The nanobody in this study covers a largely helical patch of 7,8-dihydroneopterin aldolase/epimerase/oxygenase from an unclassified Nitratiruptor. The patch mixes leucines and histidines with charged side chains and extends onto neighbouring strands.

The target sequence is: MEYTIRLEQLYFDAIIGILPQERSNPQPLEIFLEVVYEKKEDFVDYALLETLILHHFQERRFQLLEEALEETLFLIKKRFPSVKKATMRIKKPTILSHCVPSVSLSLNFS

The starting nanobody is: QVQLQESGGGLVQAGGSLRLSCAASGRTLYIIAMGWYRQAPGKERELVATIDVEDILKYADSVRGRFTIARDNAKNTVYLQMNSLNPEDTAVYYCNAKRIYNRRGETENYWGQGTQVTVSS

The two are predicted to dock like this:
């Protein structure tokens, strides 16, 4: 039986981006994650998902959003082998004056 | 806010084994790493082994191949299996947990009271 876990509006500050001010100043991020997994005996723990993402972004200090998306989704699959599909969207709410830019990635591990 | 309870220390002859255990309680959400440090008399506290939330392991060179760290996520507990002990392993062993405490990812460390490990010749 398949289940979907969603982390909605995960907020934290991180060093991310290629602009000079981005390399030295943490900026707020808003992240959406959706994970589809096949439940057997183990559950995908959403509190652990949140902690994993937060830690990984703090450690990696990513330059590109695409890099952050790719690495993080594969890390989630590695940590939770029962995951079948995952979608992540990263928003930078404060980097632009007139809009909120975002990038997303969806992967099917089946 | 995080309490760490160590157990499993004691006196053992050289070549022997011990298994240390450390259970975390209290505000355990956002613990990103747990592990063991040790301090021998007159020396600085040194890293022995850690395991992080990504299952990345680190060992001091002096214990690699002899010590194994493992984690039980359901119990917020880490174990240190110490094999082939020698007198130089004699120290107080401290459990450590690292926890993120704010939205900027800043961390703080929590320490147990320590458990004595004594290896006799």
């Amino acid at each position: 039986m398949e289940y979907t876990i969603r982390l909605e509006q995960l907020y934290f500050d991180a060093i991310i981006g290629i602009l000079p001010q981005e390399r030295s100043n943490p900026q707020p991020l808003e992240i959406f994650l959706e994970v589809v997994y096949e439940k057997k005996e183990d559950f995908v723990d959403y509190a652990l998902l949140e902690t994993l993402i937060l830690h990984h972004f703090q450690e990696r200090r990513f330059q590109l959003l695409e890099e952050a998306l790719e690495e993080t989704l594969f890390l989630i699959k590695k940590r939770f082998p029962s995951v079948k599909k995952a979608t992540m969207r990263i928003k930078k709410p404060t980097i632009l004056s007139h809009c909120v830019p975002s990038v997303s990635l969806s992967l099917n591990f089946s | 806010q995080v309490q760490l309870q160590e157990s499993g220390g004691g006196l053992v002859q050289a070549g022997g084994s011990l298994r240390l255990s450390c259970a975390a309680s209290g505000r355990t959400l956002y613990i990103i790493a747990m592990g063991w440090y040790r301090q021998a008399p007159g020396k600085e506290r040194e890293l022995v082994a850690t395991i992080d939330v990504e299952d990345i392991l680190k060992y001091a060179d002096s214990v690699r191949g002899r010590f194994t760290i493992a984690r039980d996520n359901a119990k917020n507990t880490v174990y240190l299996q110490m094999n082939s002990l020698n007198p130089e392993d004699t120290a107080v062993y401290y459990c450590n947990a690292k926890r993120i405490y704010n939205r900027r990812g800043e961390t703080e460390n929590y320490w147990g009271q320590g458990t004595q490990v004594t290896v006799s010749s």

Residues are numbered sequentially along each chain, without an antibody numbering scheme. All structures here are predicted, and every outcome is computed from them rather than measured. Each trial makes one or more swaps in the current lead, the best design so far, and is compared with it.

In the starting design, the binder's Tyr30 in CDR1 hydrogen-bonds to the target's Glu50. CDR2 lies against the target's Leu52, His55 and His56, while CDR3 reaches Leu54 and Asp13.

What does R103P do in CDR3? It is expected to reduce affinity sharply. The binder's Arg103 holds the target's Asp13 through a salt bridge and a hydrogen bond between backbones, whereas the variant has no reliable pose. Proline lacks both the charge and a backbone NH, and it restricts the loop's shape, any of which could contribute. The starting design stays.

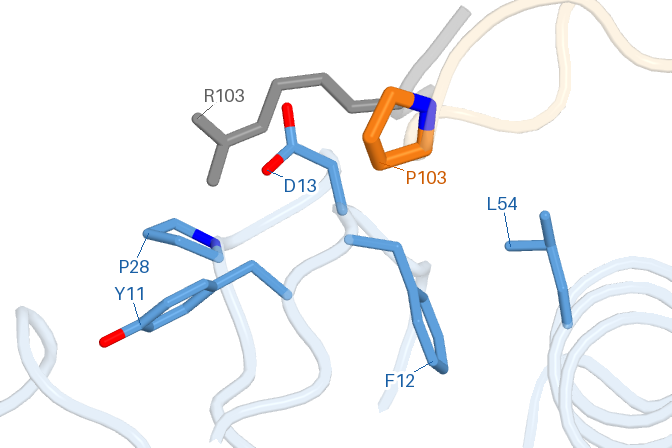
R103P is laid onto the earlier design's pose near target Tyr11, Phe12 and Asp13, with the old side chain gray, the new one orange and target residues blue. Here and below, any dashes link polar atoms that lie close in one sampled model; a bond that most other predictions lack is treated as absent in the text.

How does I32L/E54Y, spanning CDR1 and CDR2, fare? This variant is expected to be a far weaker binder and is set aside. The binder's Ile32 rests on the target's His55, while Glu54 lies against Leu52, His55, His56 and Leu75 and hydrogen-bonds to His56. After the swaps, the nanobody cannot be placed with confidence. A rigid tyrosine ring may fit poorly here, but this trial cannot separate the two changes.

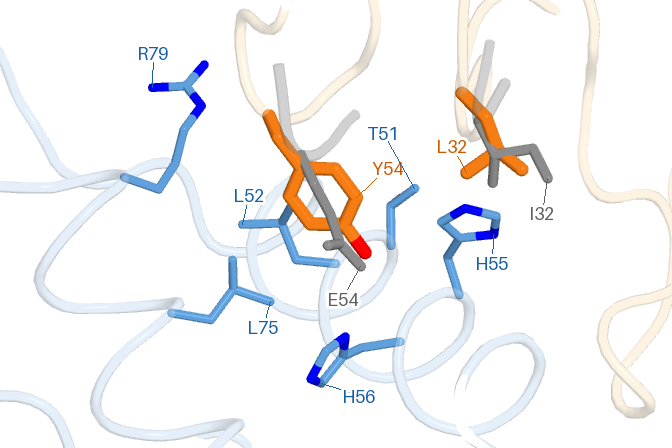
I32L/E54Y is shown with target Leu52, His55, His56 and Leu75.

What happens with Y30F in CDR1? A large reduction in affinity is expected, so the tyrosine stays. The binder's Tyr30 both touches and hydrogen-bonds to the target's Glu50, and the phenylalanine variant finds no convincing pose. One reading is that a ring beside this carboxylate is unwelcome without its hydroxyl.

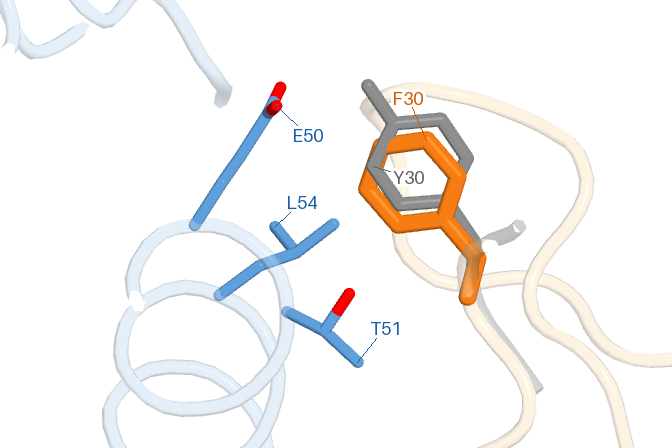
Y30F is shown with target Glu50, Thr51 and Leu54.

What follows from R103F/R104H in CDR3? The pair is expected to make a much weaker binder and is dropped. Both binder arginines form salt bridges to the target's Asp13, and without them no dependable pose emerges. Neutral phenylalanine and mostly uncharged histidine are probably poor partners for that acid.

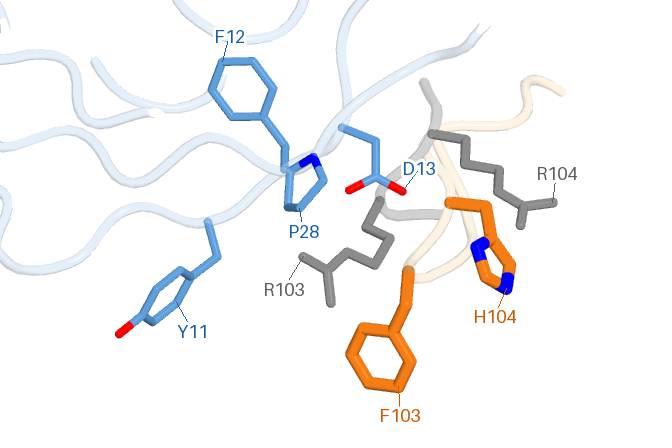
R103F/R104H is laid onto the earlier design's pose near target Tyr11, Phe12, Asp13 and Pro28.

How does I32L behave alone in CDR1? Affinity is expected to stay about the same, and the swap is not kept. Leucine sits on the target's His55 as isoleucine does. The binder's Asp52 and Glu54 make new contacts with His55, though Glu54 leaves Leu52. Arg103 releases the target's Asp13, and Arg104 takes over the backbone bond. This tolerance points to E54Y, alone or in combination, as the trouble in the earlier pair.

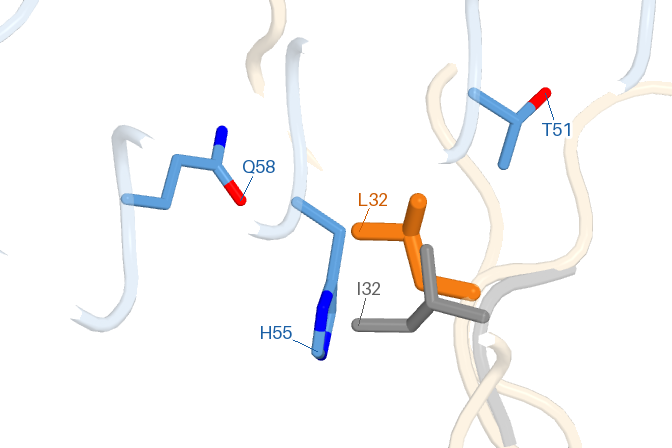
I32L is shown with target Thr51, His55 and Gln58.

What comes of I100Q/R104H in CDR3? It is expected to reduce affinity greatly, leaving the current lead in place. The binder's Ile100 makes a hydrophobic contact with the target's Leu54, and Arg104 pairs with Asp13. The variant has no trustworthy pose, perhaps because glutamine is too polar for the first role, histidine too weakly charged for the second, or both.

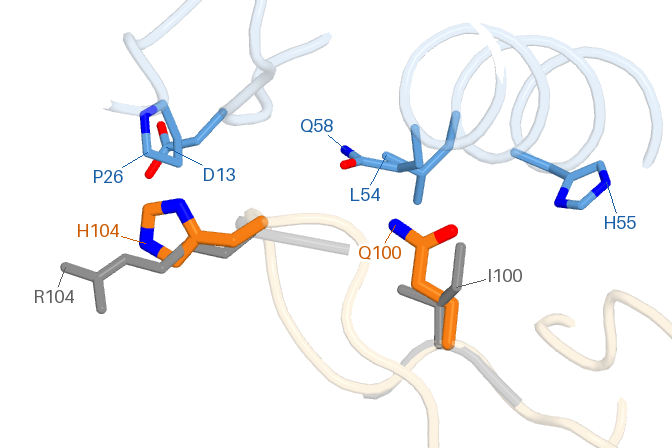
I100Q/R104H is laid onto the earlier design's pose near target Asp13, Leu54 and His55.

What does E54R do in CDR2? It is expected to enhance affinity, and the variant becomes the current lead. The binder's Arg54 keeps the glutamate's contacts with the target's Leu52, His55, His56 and Leu75, including the hydrogen bond to His56, and also reaches Glu59. The binder's Asp52 settles against His55 too. Arginine plausibly suits this spot because its long stem can lie along the leucines while its positive tip approaches an acid.

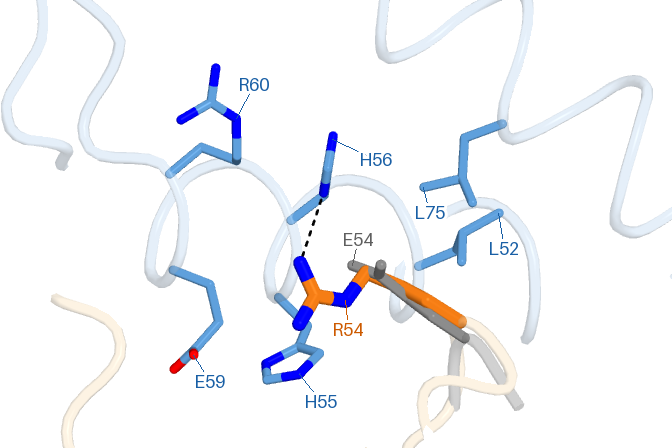
E54R is shown with target Leu52, His55, His56, Glu59 and Leu75.

How does V53I fare next door in CDR2? Little change in affinity is expected, so valine remains. Either binder residue touches the target's Leu52 and His55 and bonds to Arg79 through its backbone. Isoleucine trades the target's Leu48 for Thr51, and the binder's Asp52 loses touch with His55, so the extra carbon seems only to rearrange contacts.

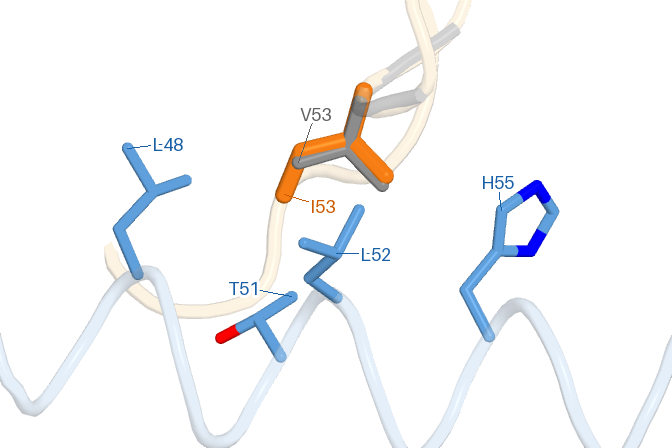
V53I is shown with target Leu48, Thr51, Leu52 and His55.

What is the effect of R54Q/R103M, in CDR2 and CDR3? A far weaker binder is expected, and neither swap is kept. In the current lead, Arg54 stretches from the target's Leu52 to Glu59, while Arg103 leans on Tyr11 and shares a backbone bond with Asp13. The variant cannot be positioned reliably. Each swap removes a positive charge near a target acid, but their separate effects are unknown.

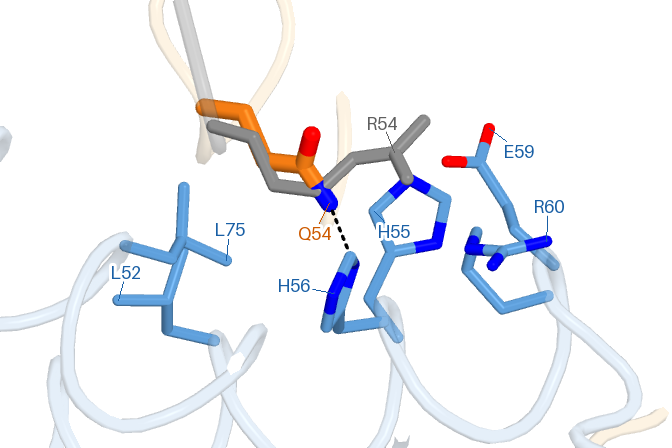
The R54Q swap is shown with target Leu52, His55, His56, Glu59 and Leu75.

What happens with L29H/G105L, in CDR1 and CDR3? This design is expected to be a stronger binder, and both swaps join the current lead. The binder's Leu29 only grazes the target's Ala47, whereas His29 rests against it. Gly105 hardly reaches the target's Gln58, but Leu105 nestles against Phe12, Leu54 and Gln58 and makes a backbone hydrogen bond to Gln58. The binder's Tyr30 also gains contact with Leu54. Covering a hydrophobic patch that glycine leaves open is an attractive explanation, though this trial cannot divide the credit.

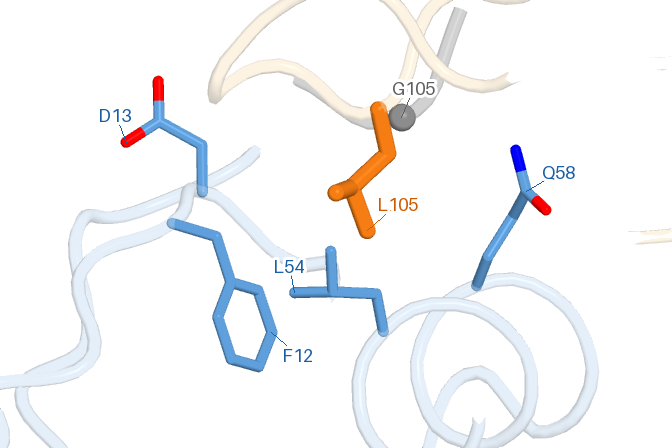
The G105L swap is shown with target Phe12, Leu54 and Gln58.

How does V53I/R103K, in CDR2 and CDR3, compare? Its expected affinity is essentially unchanged, so the current lead stands. The binder's Ile53 again adds contact with the target's Thr51. Lys103 keeps the backbone bond to the target's Asp13 but loses the salt bridge that arginine makes in the current lead. That particular bridge therefore seems dispensable, at least while the side chain remains positive.

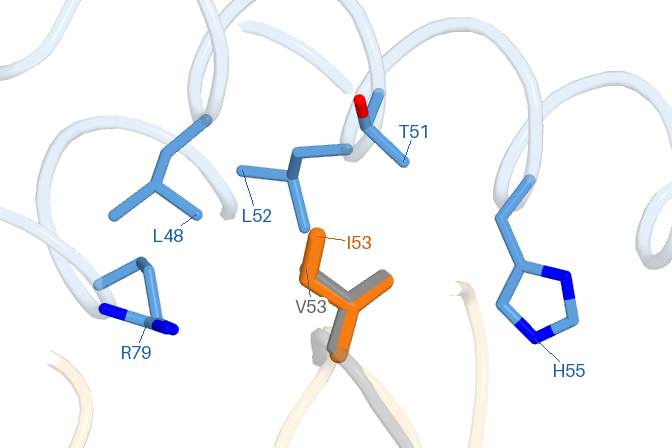
The V53I swap is shown with target Thr51, Leu52, His55 and Arg79.

What does R103E/T107V do in CDR3? The pair is expected to reduce affinity and is not adopted. The binder's Glu103 retains the backbone bond to the target's Asp13 without the salt bridge. Position 107 merely brushes the target's Gln58 as either threonine or valine, and the binder's Tyr30 gains a backbone bond to Thr51. Repulsion between Glu103 and Asp13 is a plausible cause, although the valine may share the cost.

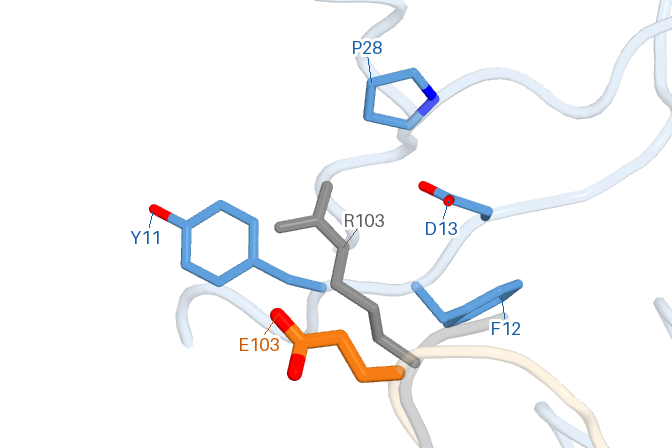
The R103E swap is shown with target Tyr11, Phe12, Asp13 and Pro28.

What about L105V/T107V, also in CDR3? The expected result is a weaker binder, so Leu105 and Thr107 stay. The binder's Val105 still touches the target's Phe12, Leu54 and Gln58, but the backbone bond to Gln58 disappears, and Val107 makes no lasting contact. A shorter, beta-branched residue at 105 may seat the loop less well. However, T107V appears in this trial and the previous one, and could contribute to both losses.

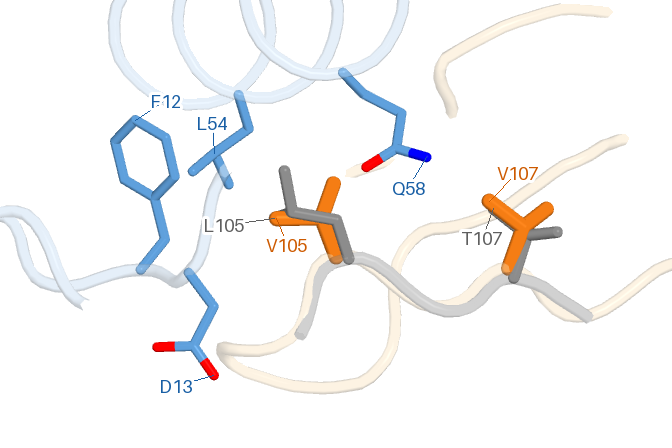
L105V/T107V is shown with target Phe12, Leu54 and Gln58.

How does Y30G fare in CDR1? It is expected to leave affinity roughly level and is not carried forward. The binder's Tyr30 touches the target's Glu50 and Leu54 and hydrogen-bonds to Glu50, while glycine just skims Thr51. The binder's His29 now bonds to Glu50 instead. This may explain the contrast with Y30F, which left a nonpolar ring beside the acid in a design that had no His29 to compensate.

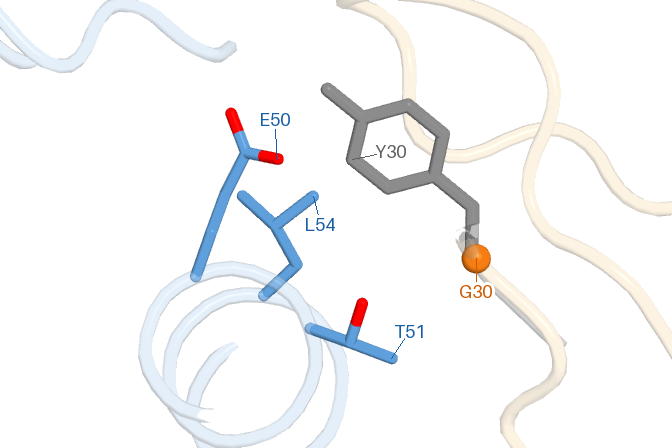
Y30G is shown with target Glu50, Thr51 and Leu54.

What follows from R54I in CDR2? Reduced affinity is expected, and arginine is retained. The binder's Ile54 still meets the target's Leu52, His55 and Leu75, but it loses Glu59 and all contact with His56, including the hydrogen bond. The binder's Val53 also loses its backbone bond to Arg79. Hydrophobic contact alone appears to serve less well here than a long side chain with a polar end.

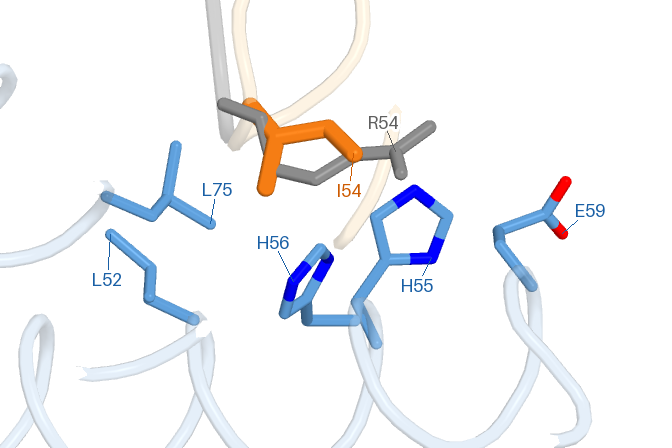
R54I is shown with target Leu52, His55, His56, Glu59 and Leu75.

What happens when R54E/L105G restores two starting residues in CDR2 and CDR3? The variant is expected to be a much weaker binder and is discarded. The binder's Glu54 keeps the bond to the target's His56 but no longer reaches Glu59. Gly105 gives up Phe12, Leu54 and the bond to Gln58, and the binder's Asp52 lets go of His55. His29 is still present, so it apparently cannot sustain the gains by itself.

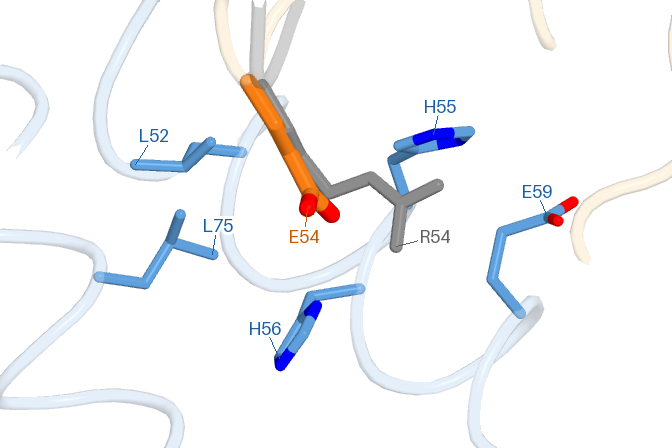
The R54E swap is shown with target Leu52, His55, His56, Glu59 and Leu75.

What does D55R do in CDR2? A steep reduction in affinity is expected, so the aspartate stays. The binder's Asp55 forms a salt bridge with the target's Arg79, and the variant yields no credible pose. The swap probably turns attraction into repulsion, at a spot where the binder's framework Arg71 already brings positive charge close to Arg79.

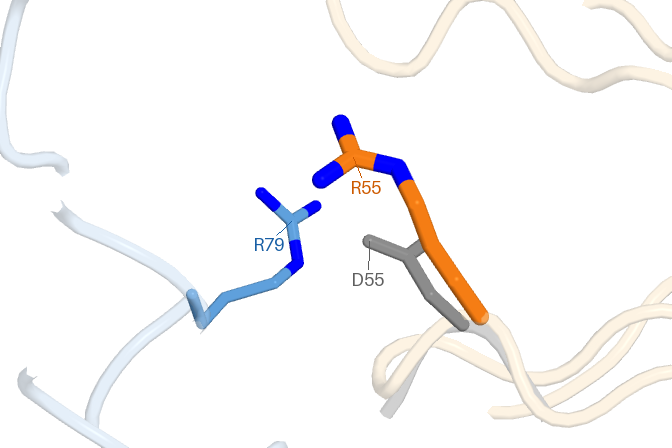
D55R is laid onto the earlier design's pose near target Arg79.

How does I100Y fare in CDR3? It is expected to be about as strong a binder as the current lead, which it does not replace. The binder's Tyr100 keeps isoleucine's contact with the target's Leu54, and also touches and hydrogen-bonds to His55. Meanwhile, the backbone bonds from the binder's Arg103 to Asp13 and from Leu105 to Gln58 are lost. The larger ring may shift the loop enough to cancel what it adds.

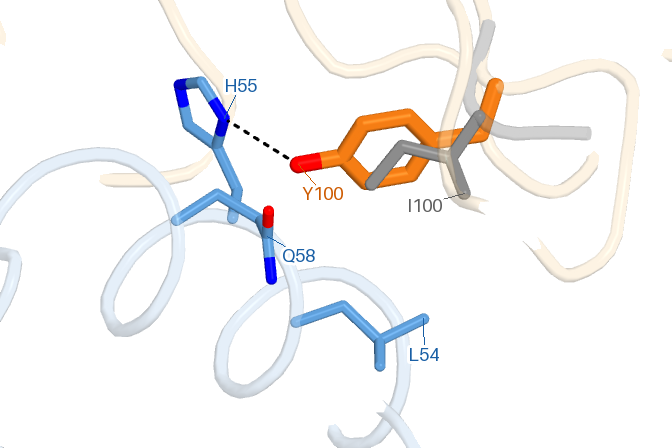
I100Y is shown with target Leu54, His55 and Gln58.

The best design overall carries L29H/E54R/G105L. It is expected to be a far stronger binder than the start, although its modelled interface is only moderately certain.

Its sequence is: QVQLQESGGGLVQAGGSLRLSCAASGRTHYIIAMGWYRQAPGKERELVATIDVRDILKYADSVRGRFTIARDNAKNTVYLQMNSLNPEDTAVYYCNAKRIYNRRLETENYWGQGTQVTVSS

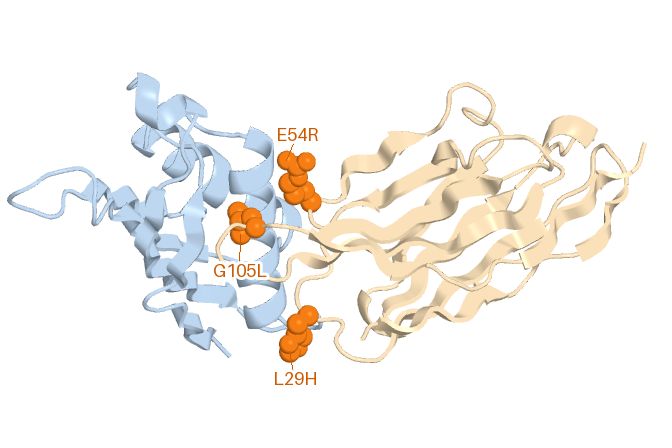
The whole final complex is shown with the target pale blue, the binder pale orange and the side chains that differ from the start as orange spheres.

Against this target, the predictions favor a CDR2 that combines hydrophobic contact with matched charges. Arginine at binder position 54 spans the target's Leu52, His55, His56, Leu75 and Glu59, and does better than glutamate or isoleucine. Aspartate at 55 pairs with the target's Arg79, while valine or isoleucine serves at 53.

In CDR3, they favor leucine at 105 against the target's Phe12, Leu54 and Gln58, and arginine or lysine at 103 beside Asp13. Position 100 accepts isoleucine or tyrosine over the target's Leu54. In CDR1, they favor a hydrogen-bond donor for the target's Glu50, supplied by Tyr30 or His29, with isoleucine or leucine at 32.

The predictions argue against proline at 103, arginine at 55 and, at least without His29, phenylalanine at 30. Designs with an acid at 103, histidine at 104, valine at 107 or a smaller residue at 105 also fare worse, though each was tried only alongside another swap. Added contacts seem to help most when the backbone bonds around them survive.